Client: Which surface of the target does the binder cover?

Consultant: The target is a LuxR C-terminal-related transcriptional regulator from Streptomyces. The binder, a nanobody, covers a helical face, the loop leading into it and the C-terminal tail. All structures and binding outcomes here are computed, not measured.

Client: The target sequence is: MTGPGRPRLGERRRGGRGAGRGRDAEAALSRIEELTLAERDVLRLLGTGLSNAEIAGQLYLSAGTVKAHISRTLTRTGCANRVQAAVLAHDVGLLNDR

The starting nanobody is: EVQLVESGGGQVETGGSLRLSCQASGSFSRFHIYAWFRQRPGKEREFVATIFGEGDFTTYGSSVKGRFTISRDNAKSTVYLQMNSLKPEDTAVYYCYARRGRTTSWGQGTQVTVSS

Co-folded model of the target and the binder:
């Protein structure tokens, strides 16, 4: 991948794995490019730390439907689990939308 | 392939505003991600803002949220970055970035200098 240079060791901030780091954000953009708007919403909600039950409540969906949406979102983004999805959401600034 | 040309950079005093433009060759008709990055003196390039090709979804780096607004004009094939309440820390070369699948493109950069 062409683009900005590799960040120097030690520039990572605790709790600051947000969209401010260009290399992490550029790589993360490739992983979310093909998501539907609904899938981006699911990824954002995962990034906020909500449980499946909380997500189901916010989206007015059954628990089974939420599990299917989450599974699809994880697969499309190449995330092995929700922790990786939360990192991805932070890297692309999903939690700082307008 | 998409080619990107930035304009609108320059010098401005603290508290001022600038609007950067990024003219894209090629089509906005496919799903594209457009973004602005910047490289401050002595620092690595960092994320500033993203807009999806549809224009209905935007995200921002934490240091610029609330001050900068990314937007697009499909008729002009142009992406904008409105920068308000500028601070000396915003001094950087600003780069436009676009992505479609495995194809990426970077502009050459435009200098923004915010004087105290």
């Amino acid at each position: 991948m062409t683009g900005p240079g590799r960040p120097r060791l030690g520039e990572r901030r605790r709790g600051g794995r947000g969209a401010g780091r260009g290399r992490d954000a550029e790589a993360a953009l490739s992983r979310i490019e093909e998501l539907t708007l609904a899938e981006r919403d699911v990824l954002r909600l995962l990034g906020t730390g909500l449980s499946n039950a909380e997500i189901a409540g916010q989206l007015y969906l059954s628990a089974g439907t939420v599990k299917a949406h989450i599974s699809r979102t994880l697969t499309r983004t190449g995330c092995a689990n929700r922790v990786q999805a939360a990192v991805l959401a932070h890297d692309v600034g999903l939690l700082n939308d307008r | 392939e998409v080619q990107l040309v930035e304009s609108g950079g320059g010098q401005v005093e603290t508290g001022g505003s600038l609007r950067l433009s990024c003219q894209a060759s090629g089509s906005f008709s496919r799903f594209h991600i457009y973004a602005w990055f910047r490289q401050r003196p002595g620092k690595e390039r960092e994320f500033v803002a993203t807009i999806f090709g549809e224009g209905d979804f935007t995200t921002y780096g934490s240091s610029v949220k609330g001050r900068f607004t990314i937007s697009r004009d499909n008729a002009k094939s142009t992406v904008y970055l409105q920068m308000n309440s500028l601070k000396p820390e915003d001094t950087a070369v600003y780069y436009c970035y676009a992505r479609r699948g495995r194809t990426t493109s970077w502009g050459q950069g435009t200098q923004v200098t915010v004087s105290s």

Numbering runs sequentially along each chain, with no antibody scheme. What does the mutant H32R/F57W do?

Consultant: Predicted binding is improved, and this becomes the parent sequence. In CDR1, H32 has no steady contact, whereas R32 forms a salt bridge with target E34 and hydrogen-bonds to the backbone of E33, despite lying near the like-charged R40. In CDR2, W57 rests against target R40 and L94, as F57 does. The new charge pairing may explain the gain, but the two substitutions arrive together.

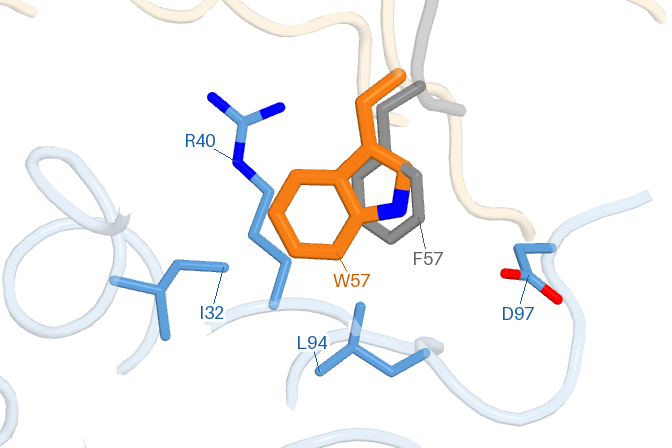
F57W beside target I32, R40, L94 and D97, with the old side chain gray, the new one orange and target residues blue. Dashes in these pictures mark polar contacts in a single prediction; the text counts only contacts that most of the models share.

Client: What about W57I/T59L in CDR2?

Consultant: It reduces predicted binding, so the parent sequence stays. I57 touches target L37 instead of R40 and L94. L59 still meets L94 but has no hydroxyl to reproduce T59's hydrogen bond to the backbone of target V92. Either loss could matter.

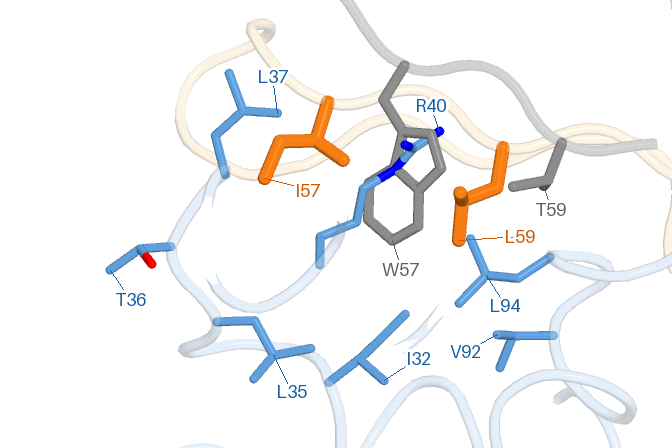
W57I and T59L near target L37, R40, V92 and L94.

Client: And Y97L/R100L in CDR3?

Consultant: Predicted binding is greatly reduced, and we discard the mutant. Binder Y97 hydrogen-bonds to target E26 and lies against L29, while R100 only grazes E33. Losing the tyrosine seems the likelier cause, but the mutant has no reliable modelled placement to inspect.

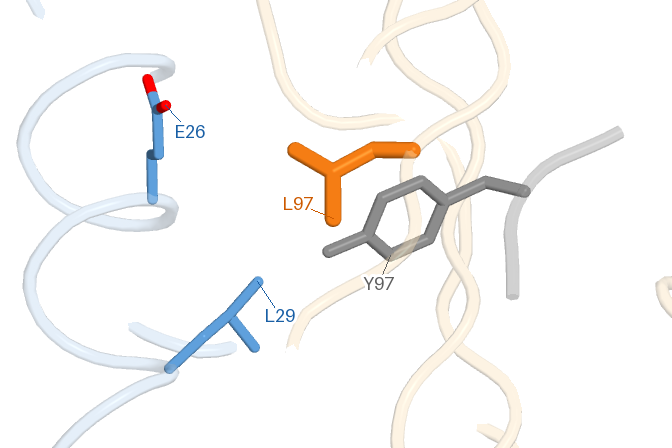
Y97L with target E26 and L29.

Client: How does R32N/T50R fare?

Consultant: Predicted binding is sharply reduced, and neither substitution is kept. No trustworthy complex emerges. Asparagine cannot form R32's salt bridge with target E34, and replacing the small T50 of CDR2 may force a long, charged side chain against the target's hydrophobic L29.

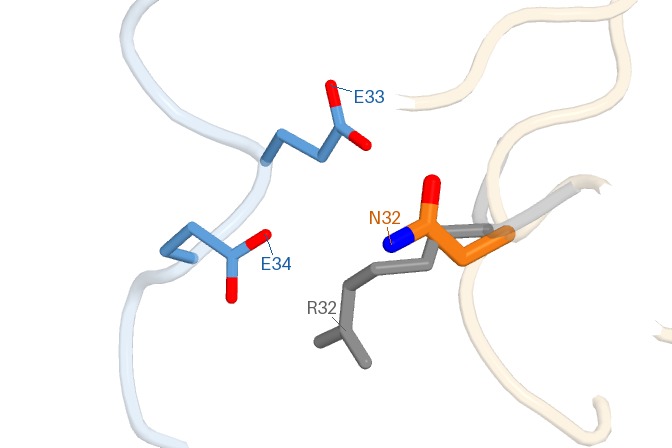
R32N near target E33 and E34, with the mutant laid onto the parent sequence's pose.

Client: What happens with W57T/T59V?

Consultant: Predicted binding is reduced, so we keep the parent sequence. T57 hydrogen-bonds to target R40 but gives up the ring's packing on R40 and L94. Valine resembles threonine in shape, yet V59 cannot hydrogen-bond to the V92 backbone. The framework also loses contacts with target V92 and R98.

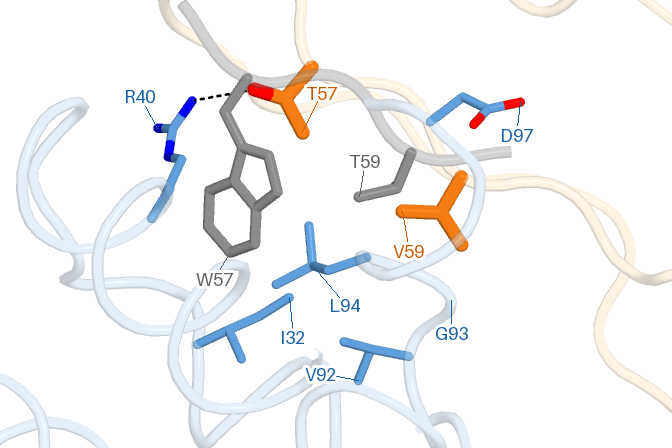
W57T and T59V near target R40, V92, G93 and L94.

Client: And D56G/W57F?

Consultant: Predicted binding is essentially unchanged, and the parent sequence stands. Binder position 56 makes no steady contact either way. F57 covers target R40 and L94 and also touches D97, which suggests that either aromatic ring can serve here.

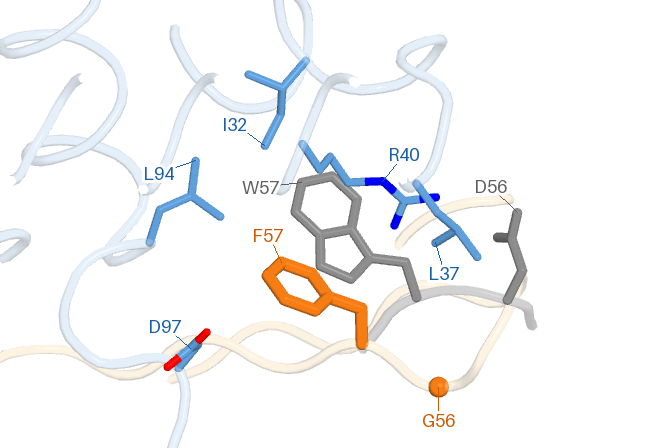
D56G and W57F near target L37, R40, L94 and D97.

Client: What does W57D/R99Q give?

Consultant: Greatly reduced predicted binding, so it is dropped. Its placement is too uncertain to read contacts from. It removes both the ring at binder position 57 and the charge of CDR3's R99, which pairs with target E33 while lying along L29 and S30. Either could be responsible.

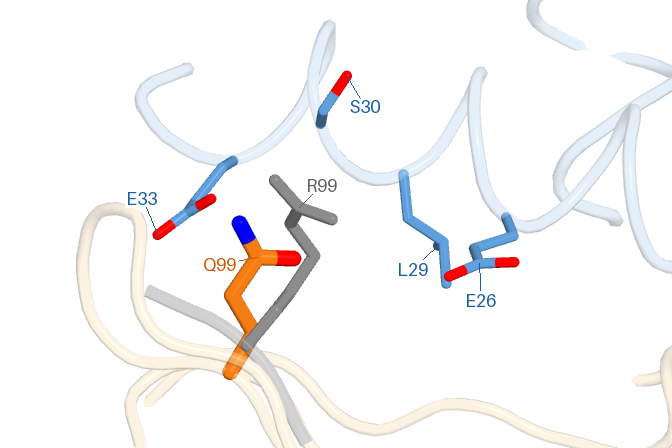
R99Q near target L29, S30 and E33, with the mutant superimposed on the parent sequence's pose.

Client: How about R32W/D56E/R99L/G101S?

Consultant: Predicted binding is strongly reduced, with no dependable pose, and nothing carries forward. Binder D56 has no steady contact, and G101 binds target E33 through its backbone. I suspect the loss of the two arginines, which pair with target E34 and E33, though four simultaneous changes leave that open.

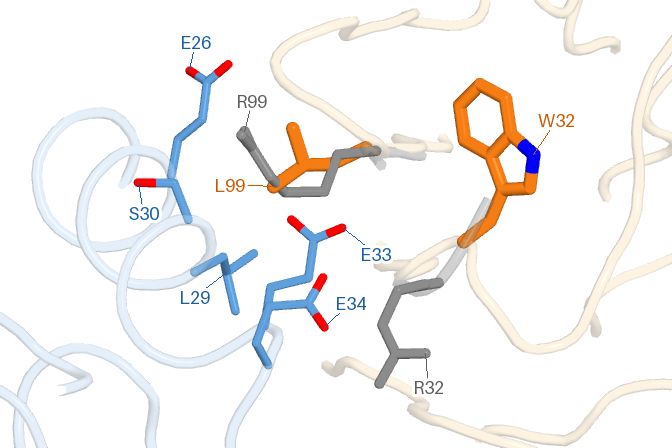
R32W and R99L near target L29, E33 and E34, with the mutant overlaid on the parent sequence's pose.

Client: And R32H/T59Y?

Consultant: Predicted binding is heavily reduced, and the mutant, which cannot be placed reliably, is set aside. The starting nanobody does form a modelled complex with H32, so suspicion falls on Y59. Its ring may be too large for threonine's spot against target V92, G93 and L94.

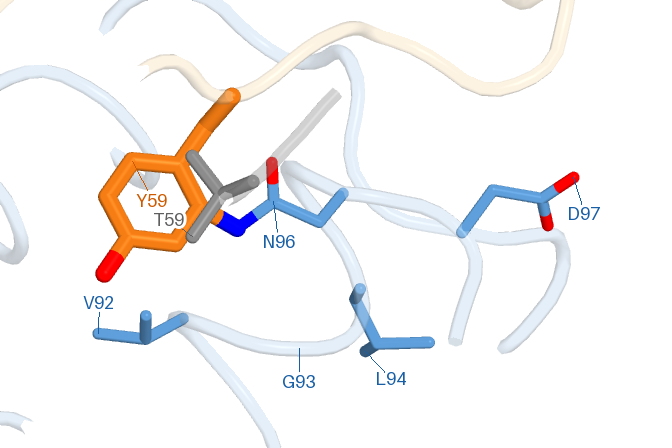
T59Y near target V92, G93, L94 and D97.

Client: What about E54G/G55D/R102K/T104K?

Consultant: Predicted binding is improved, making this the new parent sequence. None of the four old residues has a steady contact, nor do G54 and K102. However, D55 in CDR2 now touches target L37 and forms a salt bridge with R40, while K104 in CDR3 forms one with E26. Binder W57 also gains contacts with target L37, D41 and D97. Matching charges at both ends of this surface plausibly helps, though no substitution is isolated.

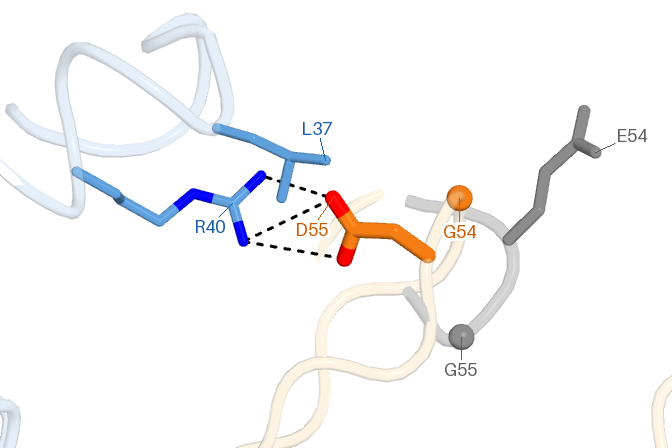
E54G and G55D beside target L37 and R40.

Client: What is the result for T50L/Y97L/R99T/G101Y?

Consultant: Predicted binding is reduced, and the parent sequence remains. L50 only skims the target, and L97 keeps L29 but loses E26. T99 also keeps L29 while giving up S30 and the salt bridge with E33, a plausible cost. Y101 preserves glycine's backbone hydrogen bond to E33.

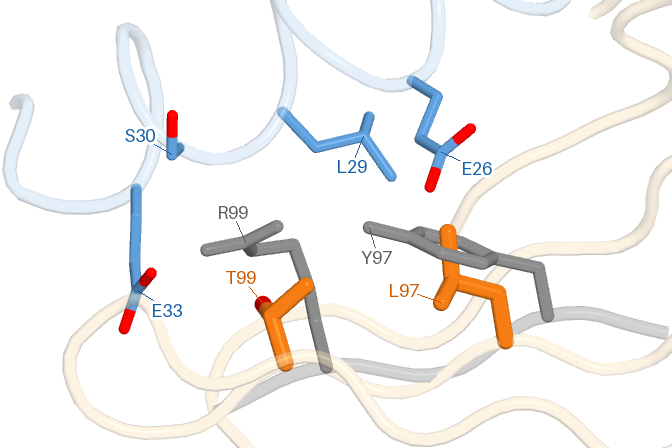
Y97L and R99T with target E26, L29, S30 and E33.

Client: And I33Y/T59F?

Consultant: Predicted binding is markedly reduced, with no credible pose, so we reject it. In the parent sequence, CDR1's I33 packs against target L29 and E33, where tyrosine may be too bulky. F59 again puts a ring in place of the threonine that hydrogen-bonds to target V92.

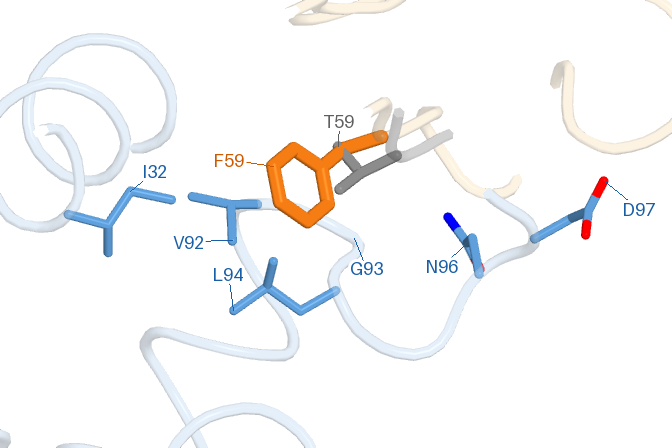
T59F near target V92, G93, L94 and D97.

Client: How does I33L/G101I compare?

Consultant: It shows reduced predicted binding and is not kept. L33 retains the contacts with target L29 and E33, and I101 retains the backbone hydrogen bond, so local contacts don't explain the drop. Farther away, binder D55 loses target L37 and W57 loses D97, perhaps reflecting a small shift in seating.

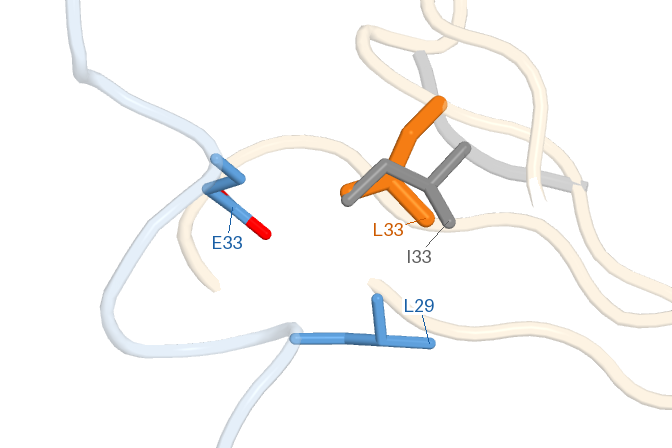
I33L against target L29 and E33.

Client: What about T58V/R99K?

Consultant: Predicted binding is reduced, leaving the parent sequence in place. Binder T58 shares a backbone hydrogen bond with target R98, whereas V58 merely brushes D97. K99 keeps the salt bridge with E33 and hydrogen-bonds to S30, but loses L29. Positive charge alone may not replace arginine, although the loosened grip on the tail could equally be the cause.

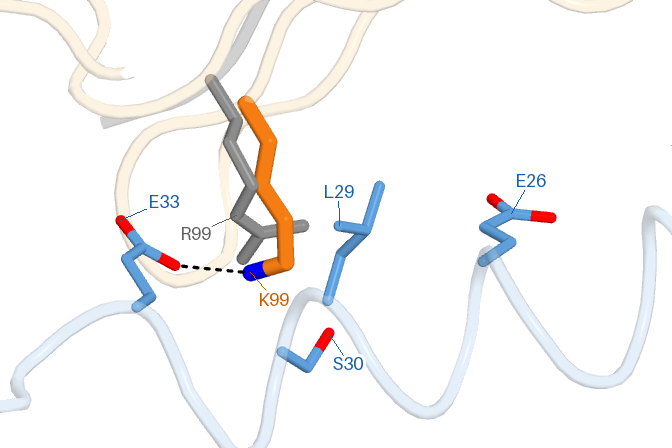
R99K with target L29, S30 and E33.

Client: And T50N/G101F?

Consultant: Predicted binding is about unchanged, so the parent sequence carries on. N50 touches target L29 just as threonine does. F101 keeps the backbone bond to E33 and adds packing on E34, while binder R32 loses its salt bridge there and R99 loses L29. The gains and losses may cancel.

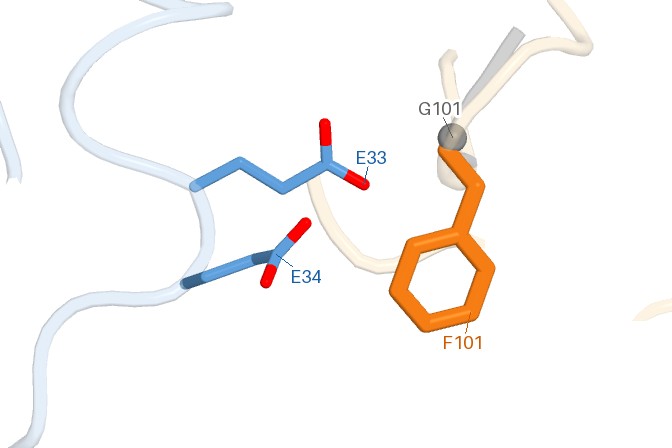
G101F beside target E33 and E34.

Client: What does Y34V/G101T do?

Consultant: It improves predicted binding and becomes the parent sequence. Binder position 34, in CDR1, has no steady contact before or after. T101 only grazes target E33 and E34, without glycine's backbone hydrogen bond, and R32 loses its salt bridge with E34. Binder W57 does gain target R44, but the contacts don't clearly account for the improvement.

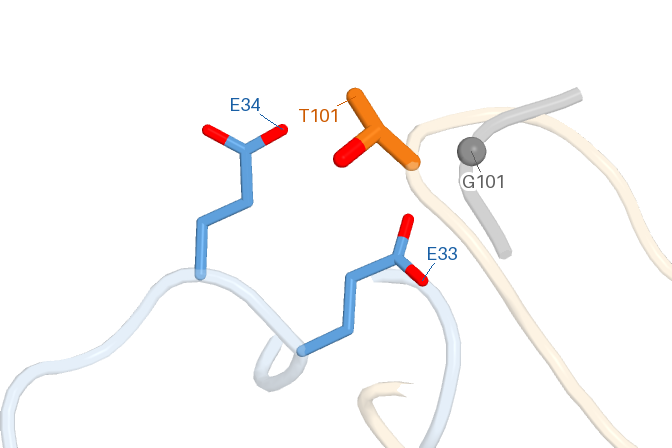
G101T beside target E33 and E34.

Client: How about F31L/G53I?

Consultant: Predicted binding is improved, and both substitutions enter the parent sequence. Neither position, 31 in CDR1 or 53 in CDR2, steadily touches the target before or after. An effect on loop shape is possible, but the contacts offer no explanation.

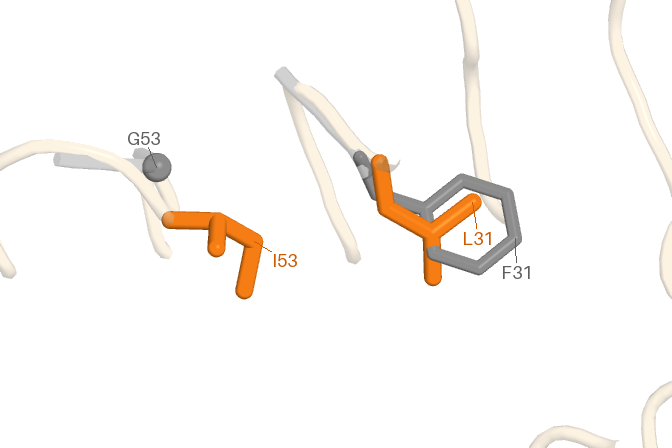
F31L and G53I, with no target residue close enough to be drawn.

Client: And T58N/Y97F/R99K/R100V?

Consultant: Predicted binding is greatly reduced, so the parent sequence is retained. N58 loses the backbone hydrogen bond to target R98, and K99 keeps the E33 salt bridge but leaves L29. F97 packs on E26 and L29 like tyrosine, while V100 loses a faint touch on E33. The losses at binder positions 58 and 99 echo T58V/R99K and may matter most.

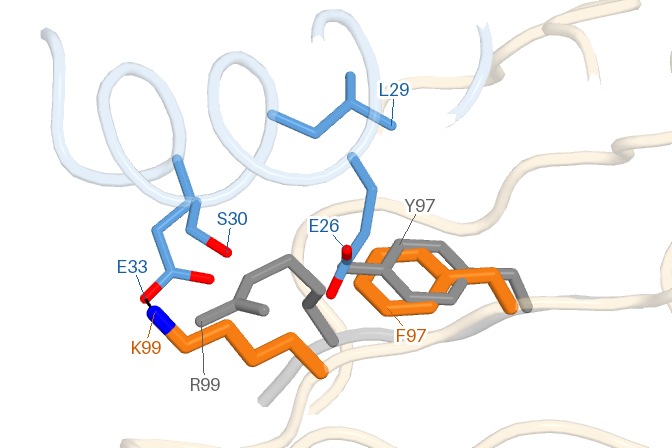
Y97F and R99K with target E26, L29, S30 and E33.

Client: Which design is best overall?

Consultant: The one that combines H32R/F57W, E54G/G55D/R102K/T104K, Y34V/G101T and F31L/G53I. Its predicted binding is greatly improved over the start, and its interface is modelled with confidence.

Its sequence is: EVQLVESGGGQVETGGSLRLSCQASGSFSRLRIVAWFRQRPGKEREFVATIFIGDDWTTYGSSVKGRFTISRDNAKSTVYLQMNSLKPEDTAVYYCYARRTKTKSWGQGTQVTVSS

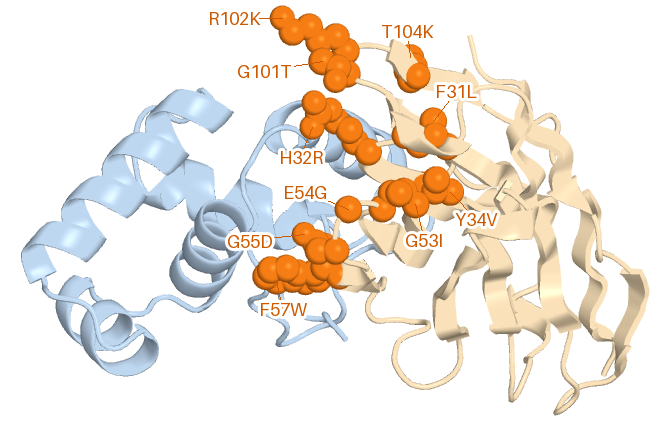
The whole final complex, with the target pale blue, the binder pale orange and side chains that differ from the start as orange spheres.

Client: So what does this target want from a binder?

Consultant: The predictions favor hydrophobic packing flanked by matched charges. Binder I33, Y97 and R99 gather around target L29, with framework F37 and F47 covering the nearby start of that helix. Target E33 and E26 take positive partners, R99 and K104, while target R40 takes the acidic D55. Arginine also appears to suit binder position 32, beside E33, though its salt bridge with E34 seems dispensable.

Binder position 57 favors an aromatic ring over target R40 and L94. Toward the tail, the predictions favor threonine at 58, whose backbone pairs with target R98, and at 59, where a small side chain with a hydroxyl can bind the backbone of V92.

They disfavor mutants that remove the ring at 57, put hydrophobic or aromatic residues at 59, or replace R99, even with lysine. Changes to I33 or Y97 and an arginine at 50 also look risky. Every mutant combines substitutions, so each of these preferences remains an inference.